The target was a flagellar basal body-associated FliL family protein from an unclassified Castellaniella.

Target sequence: MAATVVPAPAAPVVVAPIFAELEPFTVTLYGEMRNRILYTAITLRLADEASRKQIEDYMPEVRDRILKVLSSQPLAQVQTPEGRQALSSALKVGLSKTFAPQLPAPQISDVLFTAFVVQ

Starting nanobody, numbered sequentially rather than by an antibody scheme: QVQLQESGGGLVQAGGSLRLSCAASGGSVVLVYMAWFRQAPGKAREFAAGINVFIGKTDYEDSVKGRFTISRDNAKNTMYLQMNSLKPEDTAVYYCAAAKQVSRKYVARPSKYDYWGKGTQVTVSS

A model of the two together, with the target as the first chain:
Amino acid sequence: MAATVVPAPAAPVVVAPIFAELEPFTVTLYGEMRNRILYTAITLRLADEASRKQIEDYMPEVRDRILKVLSSQPLAQVQTPEGRQALSSALKVGLSKTFAPQLPAPQISDVLFTAFVVQ
Amino acid sequence: QVQLQESGGGLVQAGGSLRLSCAASGGSVVLVYMAWFRQAPGKAREFAAGINVFIGKTDYEDSVKGRFTISRDNAKNTMYLQMNSLKPEDTAVYYCAAAKQVSRKYVARPSKYDYWGKGTQVTVSS
Repeated sequence: MAATVVPAPAAPVVVAPIFAELEPFTVTLYGEMRNRILYTAITLRLADEASRKQIEDYMPEVRDRILKVLSSQPLAQVQTPEGRQALSSALKVGLSKTFAPQLPAPQISDVLFTAFVVQ
Repeated sequence: QVQLQESGGGLVQAGGSLRLSCAASGGSVVLVYMAWFRQAPGKAREFAAGINVFIGKTDYEDSVKGRFTISRDNAKNTMYLQMNSLKPEDTAVYYCAAAKQVSRKYVARPSKYDYWGKGTQVTVSS
């Protein structure tokens, strides 16, 4: 062992965020008086590159899961901040399930709405 | 089925202006993106300008940026293309196109559009 050398503290490592930007969704939301259209753009924040690759490889199933969650939303609920937060959480839960029995669940950190228009 | 009807074409001197209109009718289908394409004699049909129906984001081909402005009137279900500072190179048949889905990376690809108008001639004389 050479002389005791205390290395300089390593600079903090800033982990670059990993995102998957999804093509927008258009869904009909059922209302009592009339139906409305939800247009939304969703970006997923992922914990690692393996999860991003899984999302990309299974995009048809990703989109199907998202469409099912979006289209099940009560119209009144999506028009509130609390309802949109609940929707974000429901999407995160639905997308965090495995796509195949031998695969780990994708590690989704957040579900971000980058556009959210009800007409 | 959805029908697109262009109007506003014609003959104009270089430096002049024209405003094209595209009225959408005849369907219950939700349109997400609308665009103008143009086809000059002997050339392929090319993207000129497009607009997202819901968020209003616009896209322009480089040669028309600053001269052309796309807009939409939601109440009339009509898209407009204001063409200023026209050049002889702008001479073309202008087509209205609409898509049921948007592919944000590929708005300039004609194959991404579900409905097409018959076109309107714009001729810019020198």

All structures and changes in binding described here were computed, and none was measured.

The first variant combined F54L in CDR2 with R104Y in CDR3. Binder F54 had rested against target I37, Y39 and Q119, while R104 had formed salt bridges with target E21 and E23, touched P24 and hydrogen-bonded to the L22 backbone. The pair gave a predicted gain and became the current lead. L54 kept target Y39 and Q119, and Y104 retained the P24 contact and a backbone hydrogen bond to E23. Binder V30 also reached target Q119, while binder V102 left P24. The salt bridges were apparently dispensable, though neither mutation could be credited alone.

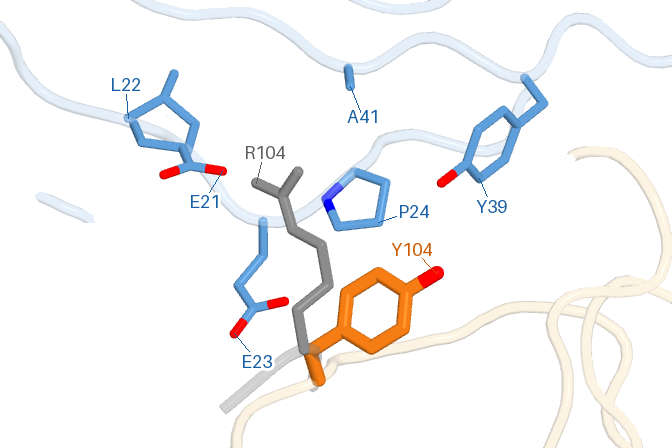
R104Y is shown with the old side chain in gray, the new one in orange and target residues, including E21, E23 and P24, in blue. Dashes in these pictures mark polar contacts in a single prediction; the discussion ignores those that don't recur across predictions.

Next came V30I in CDR1, together with the reversal L54F. The valine had touched target I37 and Q119, and the leucine Y39 and Q119. A large predicted loss followed. F54 regained target I37, but I30 lost Q119, so two enlarged side chains may have competed for the same patch.

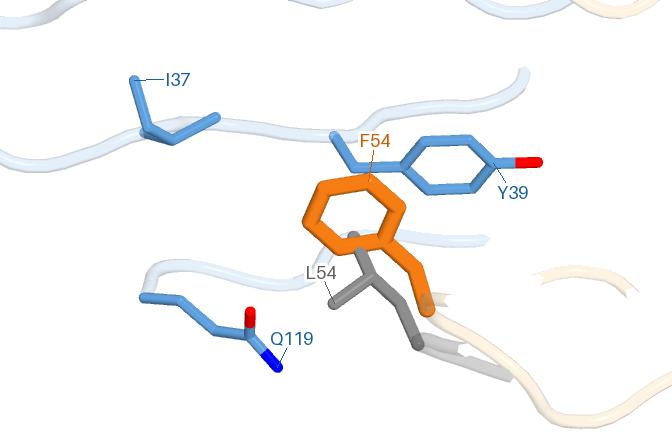
L54F is shown beside target I37, Y39 and Q119.

V30I was then paired with I55T, changing the valine on target I37 and Q119 and an isoleucine on target Y39. This too was a large predicted loss. Both new residues kept the same partners, so the contacts did not explain it. Threonine may have covered the aromatic ring less well, or the extra bulk at position 30 may have fitted poorly.

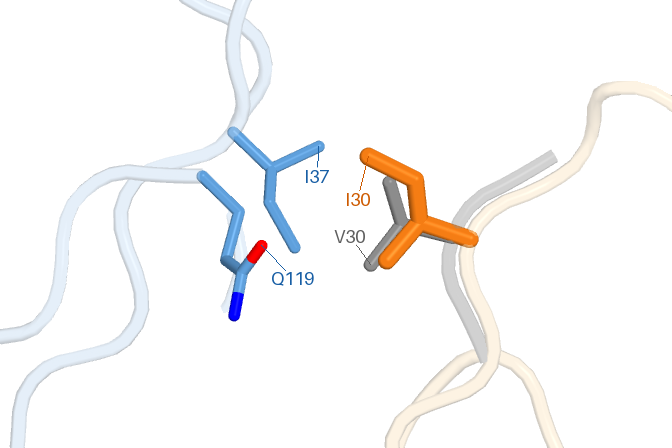
V30I appears with target I37 and Q119.

I55G, on its own, removed the binder side chain that had leaned on target Y39. The predicted loss was large, and the nanobody could no longer be placed reliably. Glycine offers no hydrophobic side chain and loosens the backbone, either of which could have unsettled CDR2.

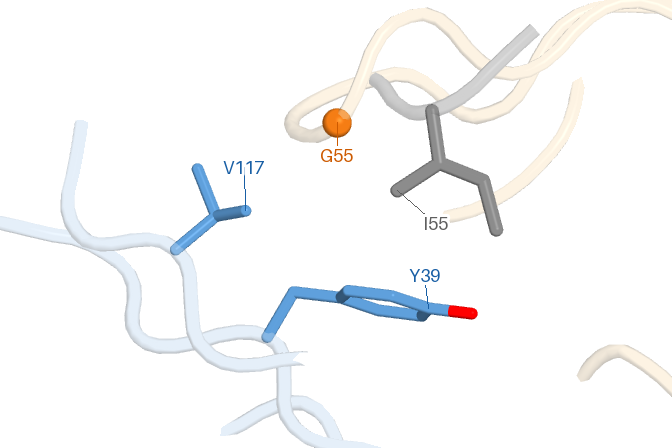
I55G is drawn near target Y39 and V117.

In CDR3, S103T added a methyl group to a serine that had only grazed target E23. It brought a predicted gain and joined F54L and R104Y in the current lead. T103 made fuller contact with E23, probably because threonine supplied more surface while keeping a hydroxyl suited to an acidic neighbor. Its branching may also have steadied the loop.

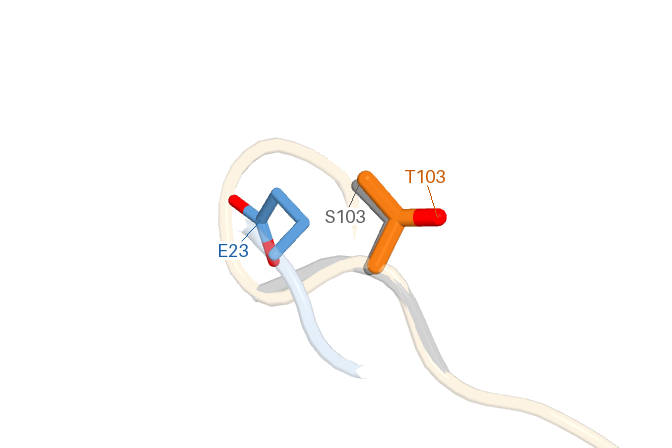
S103T is shown next to target E23.

Y104F took the hydroxyl off the binder tyrosine, which had lain against target P24 and made a backbone hydrogen bond to E23. The result was a large predicted loss, with no dependable model of the complex. That suggested the hydroxyl mattered, although the contacts revealed no specific partner for it.

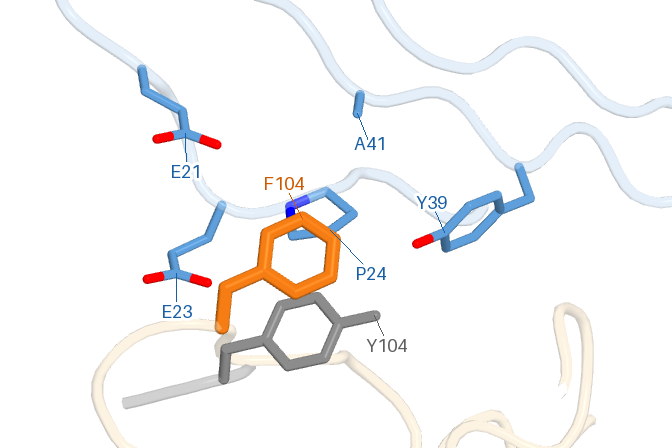
Y104F is seen with target residues including E21, E23 and P24.

Y104L put an aliphatic side chain in place of the same ring beside target E23 and P24. Again the predicted loss was large. No clear binding mode emerged, implying that hydrophobicity alone was not enough at this target loop.

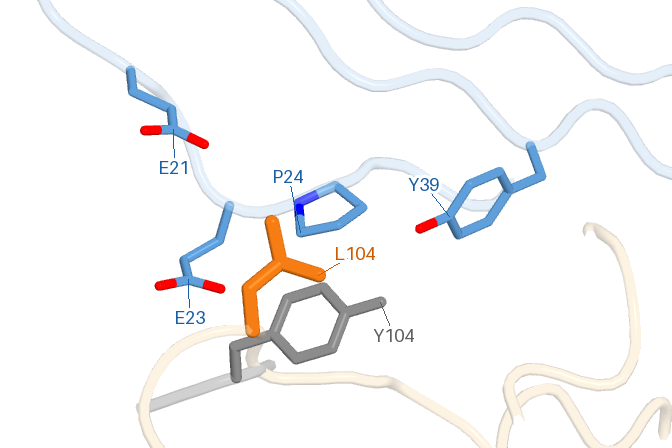
Y104L is drawn among target E21, E23, P24 and Y39.

Another variant joined L54F to Y104P, replacing the leucine on target Y39 and Q119 and the tyrosine at target E23 and P24. It suffered a large predicted loss. F54 added target I37, binder V102 touched P24 and binder T103 hydrogen-bonded to E23. However, P104 held no lasting contact, binder K105 lost its backbone hydrogen bond to E23, and binder V30 left Q119. Proline, conformationally restricted and lacking an amide hydrogen, plausibly disrupted the CDR3 backbone, though L54F may have contributed.

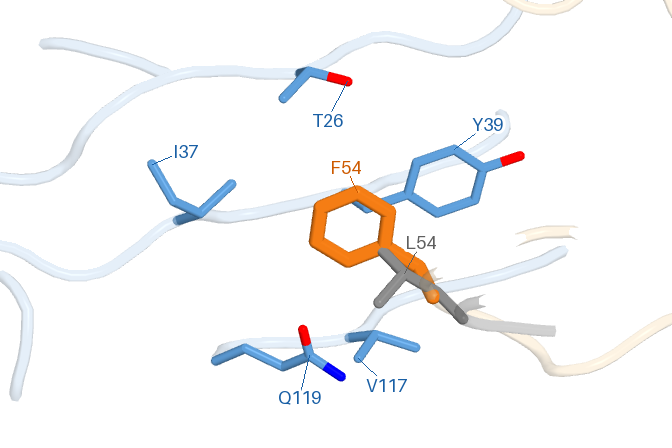
L54F appears with target residues including I37, Y39 and Q119.

With Y104H, a smaller polar ring replaced the tyrosine at target E23 and P24. This produced a large predicted loss and left the nanobody's placement uncertain. Histidine presumably could not reproduce the reach of tyrosine, despite being aromatic and able to hydrogen-bond.

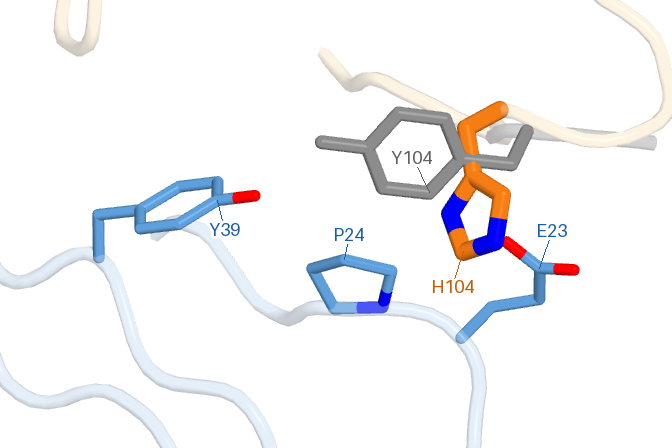
Y104H is shown alongside target E23, P24 and Y39.

V32M and T103N were introduced together, where the CDR1 valine had touched target Y39 and the threonine target E23. The predicted loss was large, and the model settled on no reliable arrangement. Methionine may have been too long, or asparagine may have lacked threonine's compact fit, but their effects could not be separated.

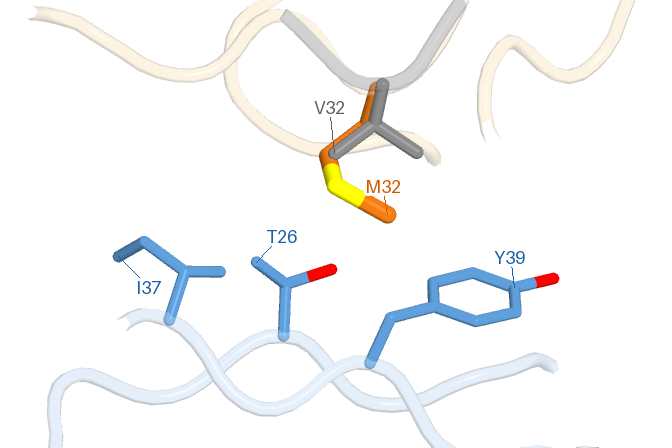
V32M is laid onto the earlier design's pose, near target T26, I37 and Y39.

V30S with T103R altered the valine against target I37 and Q119 and the threonine against E23. The outcome was a predicted loss, though a less severe one. S30 kept only I37, while R103 still touched E23 but also came up against target R63. Repulsion between the arginines and reduced packing at position 30 were both plausible causes.

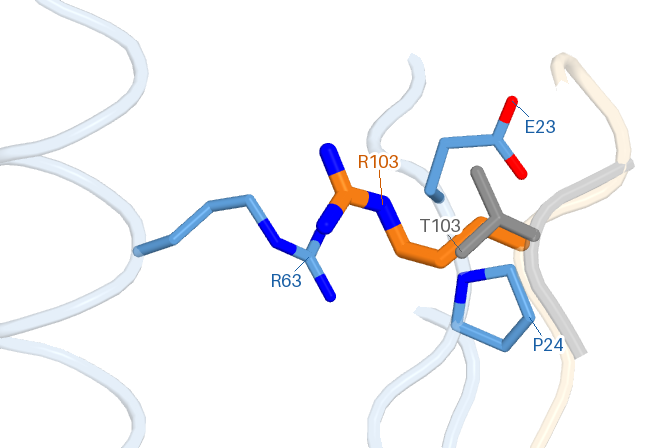
T103R is drawn with target E23, P24 and R63.

Y104V placed a short, branched residue where tyrosine had met target E23 and P24. A large predicted loss resulted, even though V104 preserved both the backbone hydrogen bond and the P24 contact. Binder V102 picked up target Y39 and binder V30 lost Q119, hinting that the interface shifted without the larger ring.

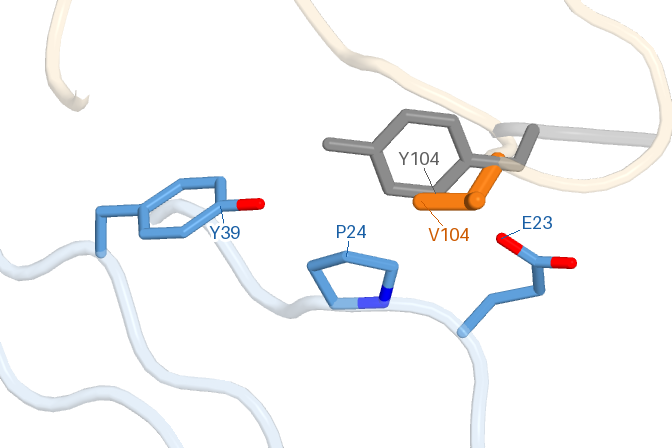
Y104V appears beside target E23, P24 and Y39.

V32W and I55E changed two binder residues that had both rested on target Y39. Together they caused a large predicted loss, and no trustworthy complex was obtained. Tryptophan could have crowded the site, and glutamate would be costly to bury against an aromatic ring.

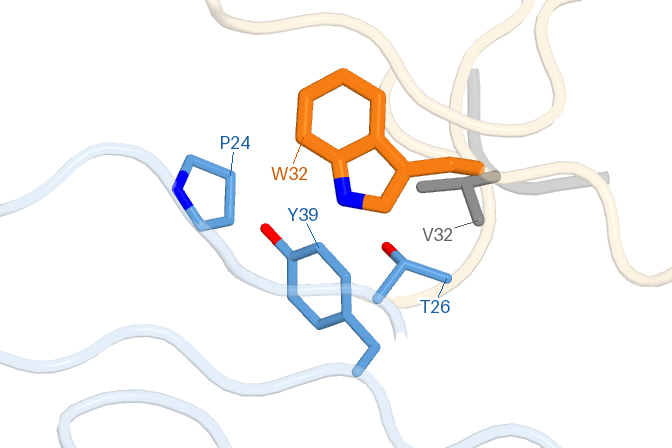
V32W is overlaid on the earlier design's pose, with target P24, T26 and Y39.

L54S substituted a small polar residue for the leucine contacting target Y39 and Q119. This single mutation gave a large predicted loss, with no well-defined docking. The likeliest reading was that CDR2 needed the nonpolar surface of leucine there.

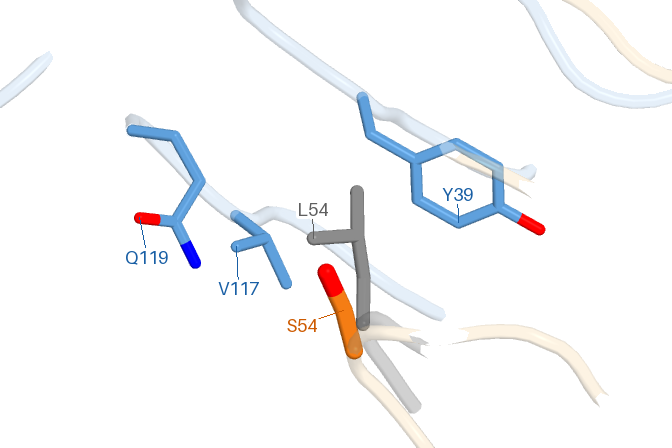
L54S is placed on the earlier design's pose, beside target Y39, V117 and Q119.

V32L and Y104W enlarged both the valine on target Y39 and the tyrosine at target E23 and P24. The prediction was a large loss, with the binding geometry unresolved. One or both sites may have had little room to spare.

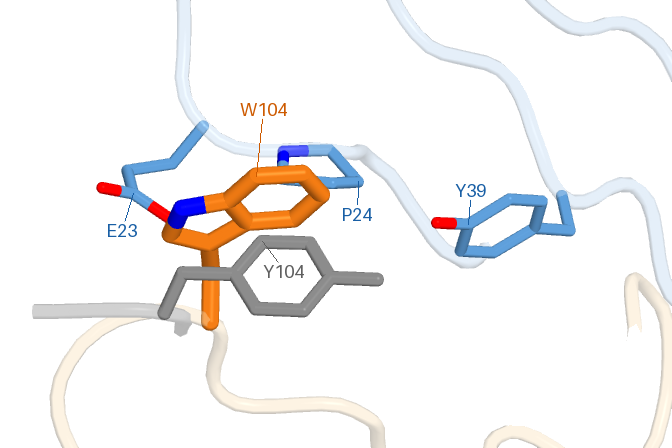
Y104W is shown near target E23, P24 and Y39.

L54R was combined with T103N, replacing the leucine on target Y39 and Q119 and the threonine on E23. There was a large predicted loss and no convincing bound structure. A charge at position 54 may have spoiled the nonpolar packing, in keeping with L54S, but T103N could also have been responsible.

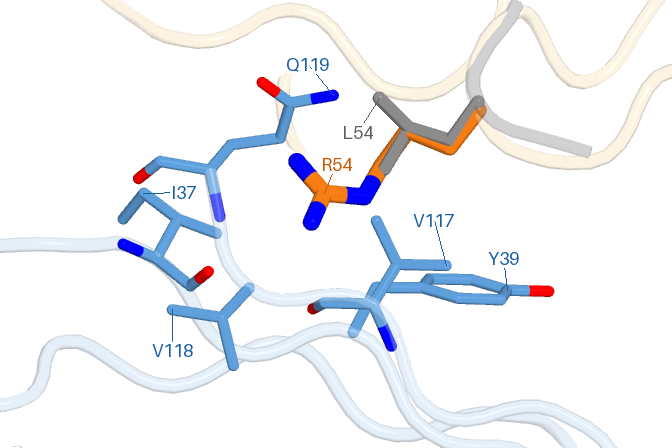
L54R is superposed on the earlier design's pose, with target residues including I37, Y39 and Q119.

The best design overall carried F54L, S103T and R104Y, with a confidently modelled interface and a large predicted gain over the start.

Final sequence: QVQLQESGGGLVQAGGSLRLSCAASGGSVVLVYMAWFRQAPGKAREFAAGINVLIGKTDYEDSVKGRFTISRDNAKNTMYLQMNSLKPEDTAVYYCAAAKQVTYKYVARPSKYDYWGKGTQVTVSS

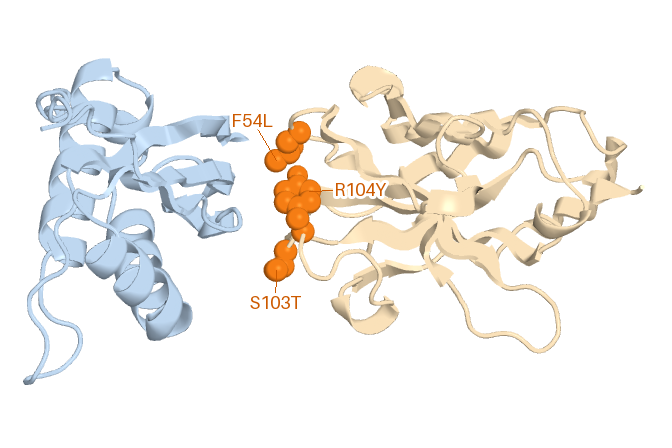
The whole final complex is shown with the target in pale blue, the binder in pale orange and the side chains that differ from the start as orange spheres.

The predictions favored a binder that held two neighboring parts of this target. On the target's strands, binder V32, L54 and I55 gathered around Y39, binder N52 hydrogen-bonded to it, and binder V30 covered I37 and Q119. Modest aliphatic side chains suited this patch: valine at 30 and 32, leucine at 54 and isoleucine at 55. Cutting back 54 or 55 was costly by itself, whereas the evidence against added bulk or charge came only from paired mutations.

At the target's E23 and P24 loop, the predictions favored threonine at binder position 103 and tyrosine at 104, with backbone hydrogen bonds from Y104 and K105 to E23. The original salt bridges were not required. The changes to avoid were a positive charge near target R63, which appeared in one paired loss, and any of the tested replacements for Y104, even one as close as phenylalanine.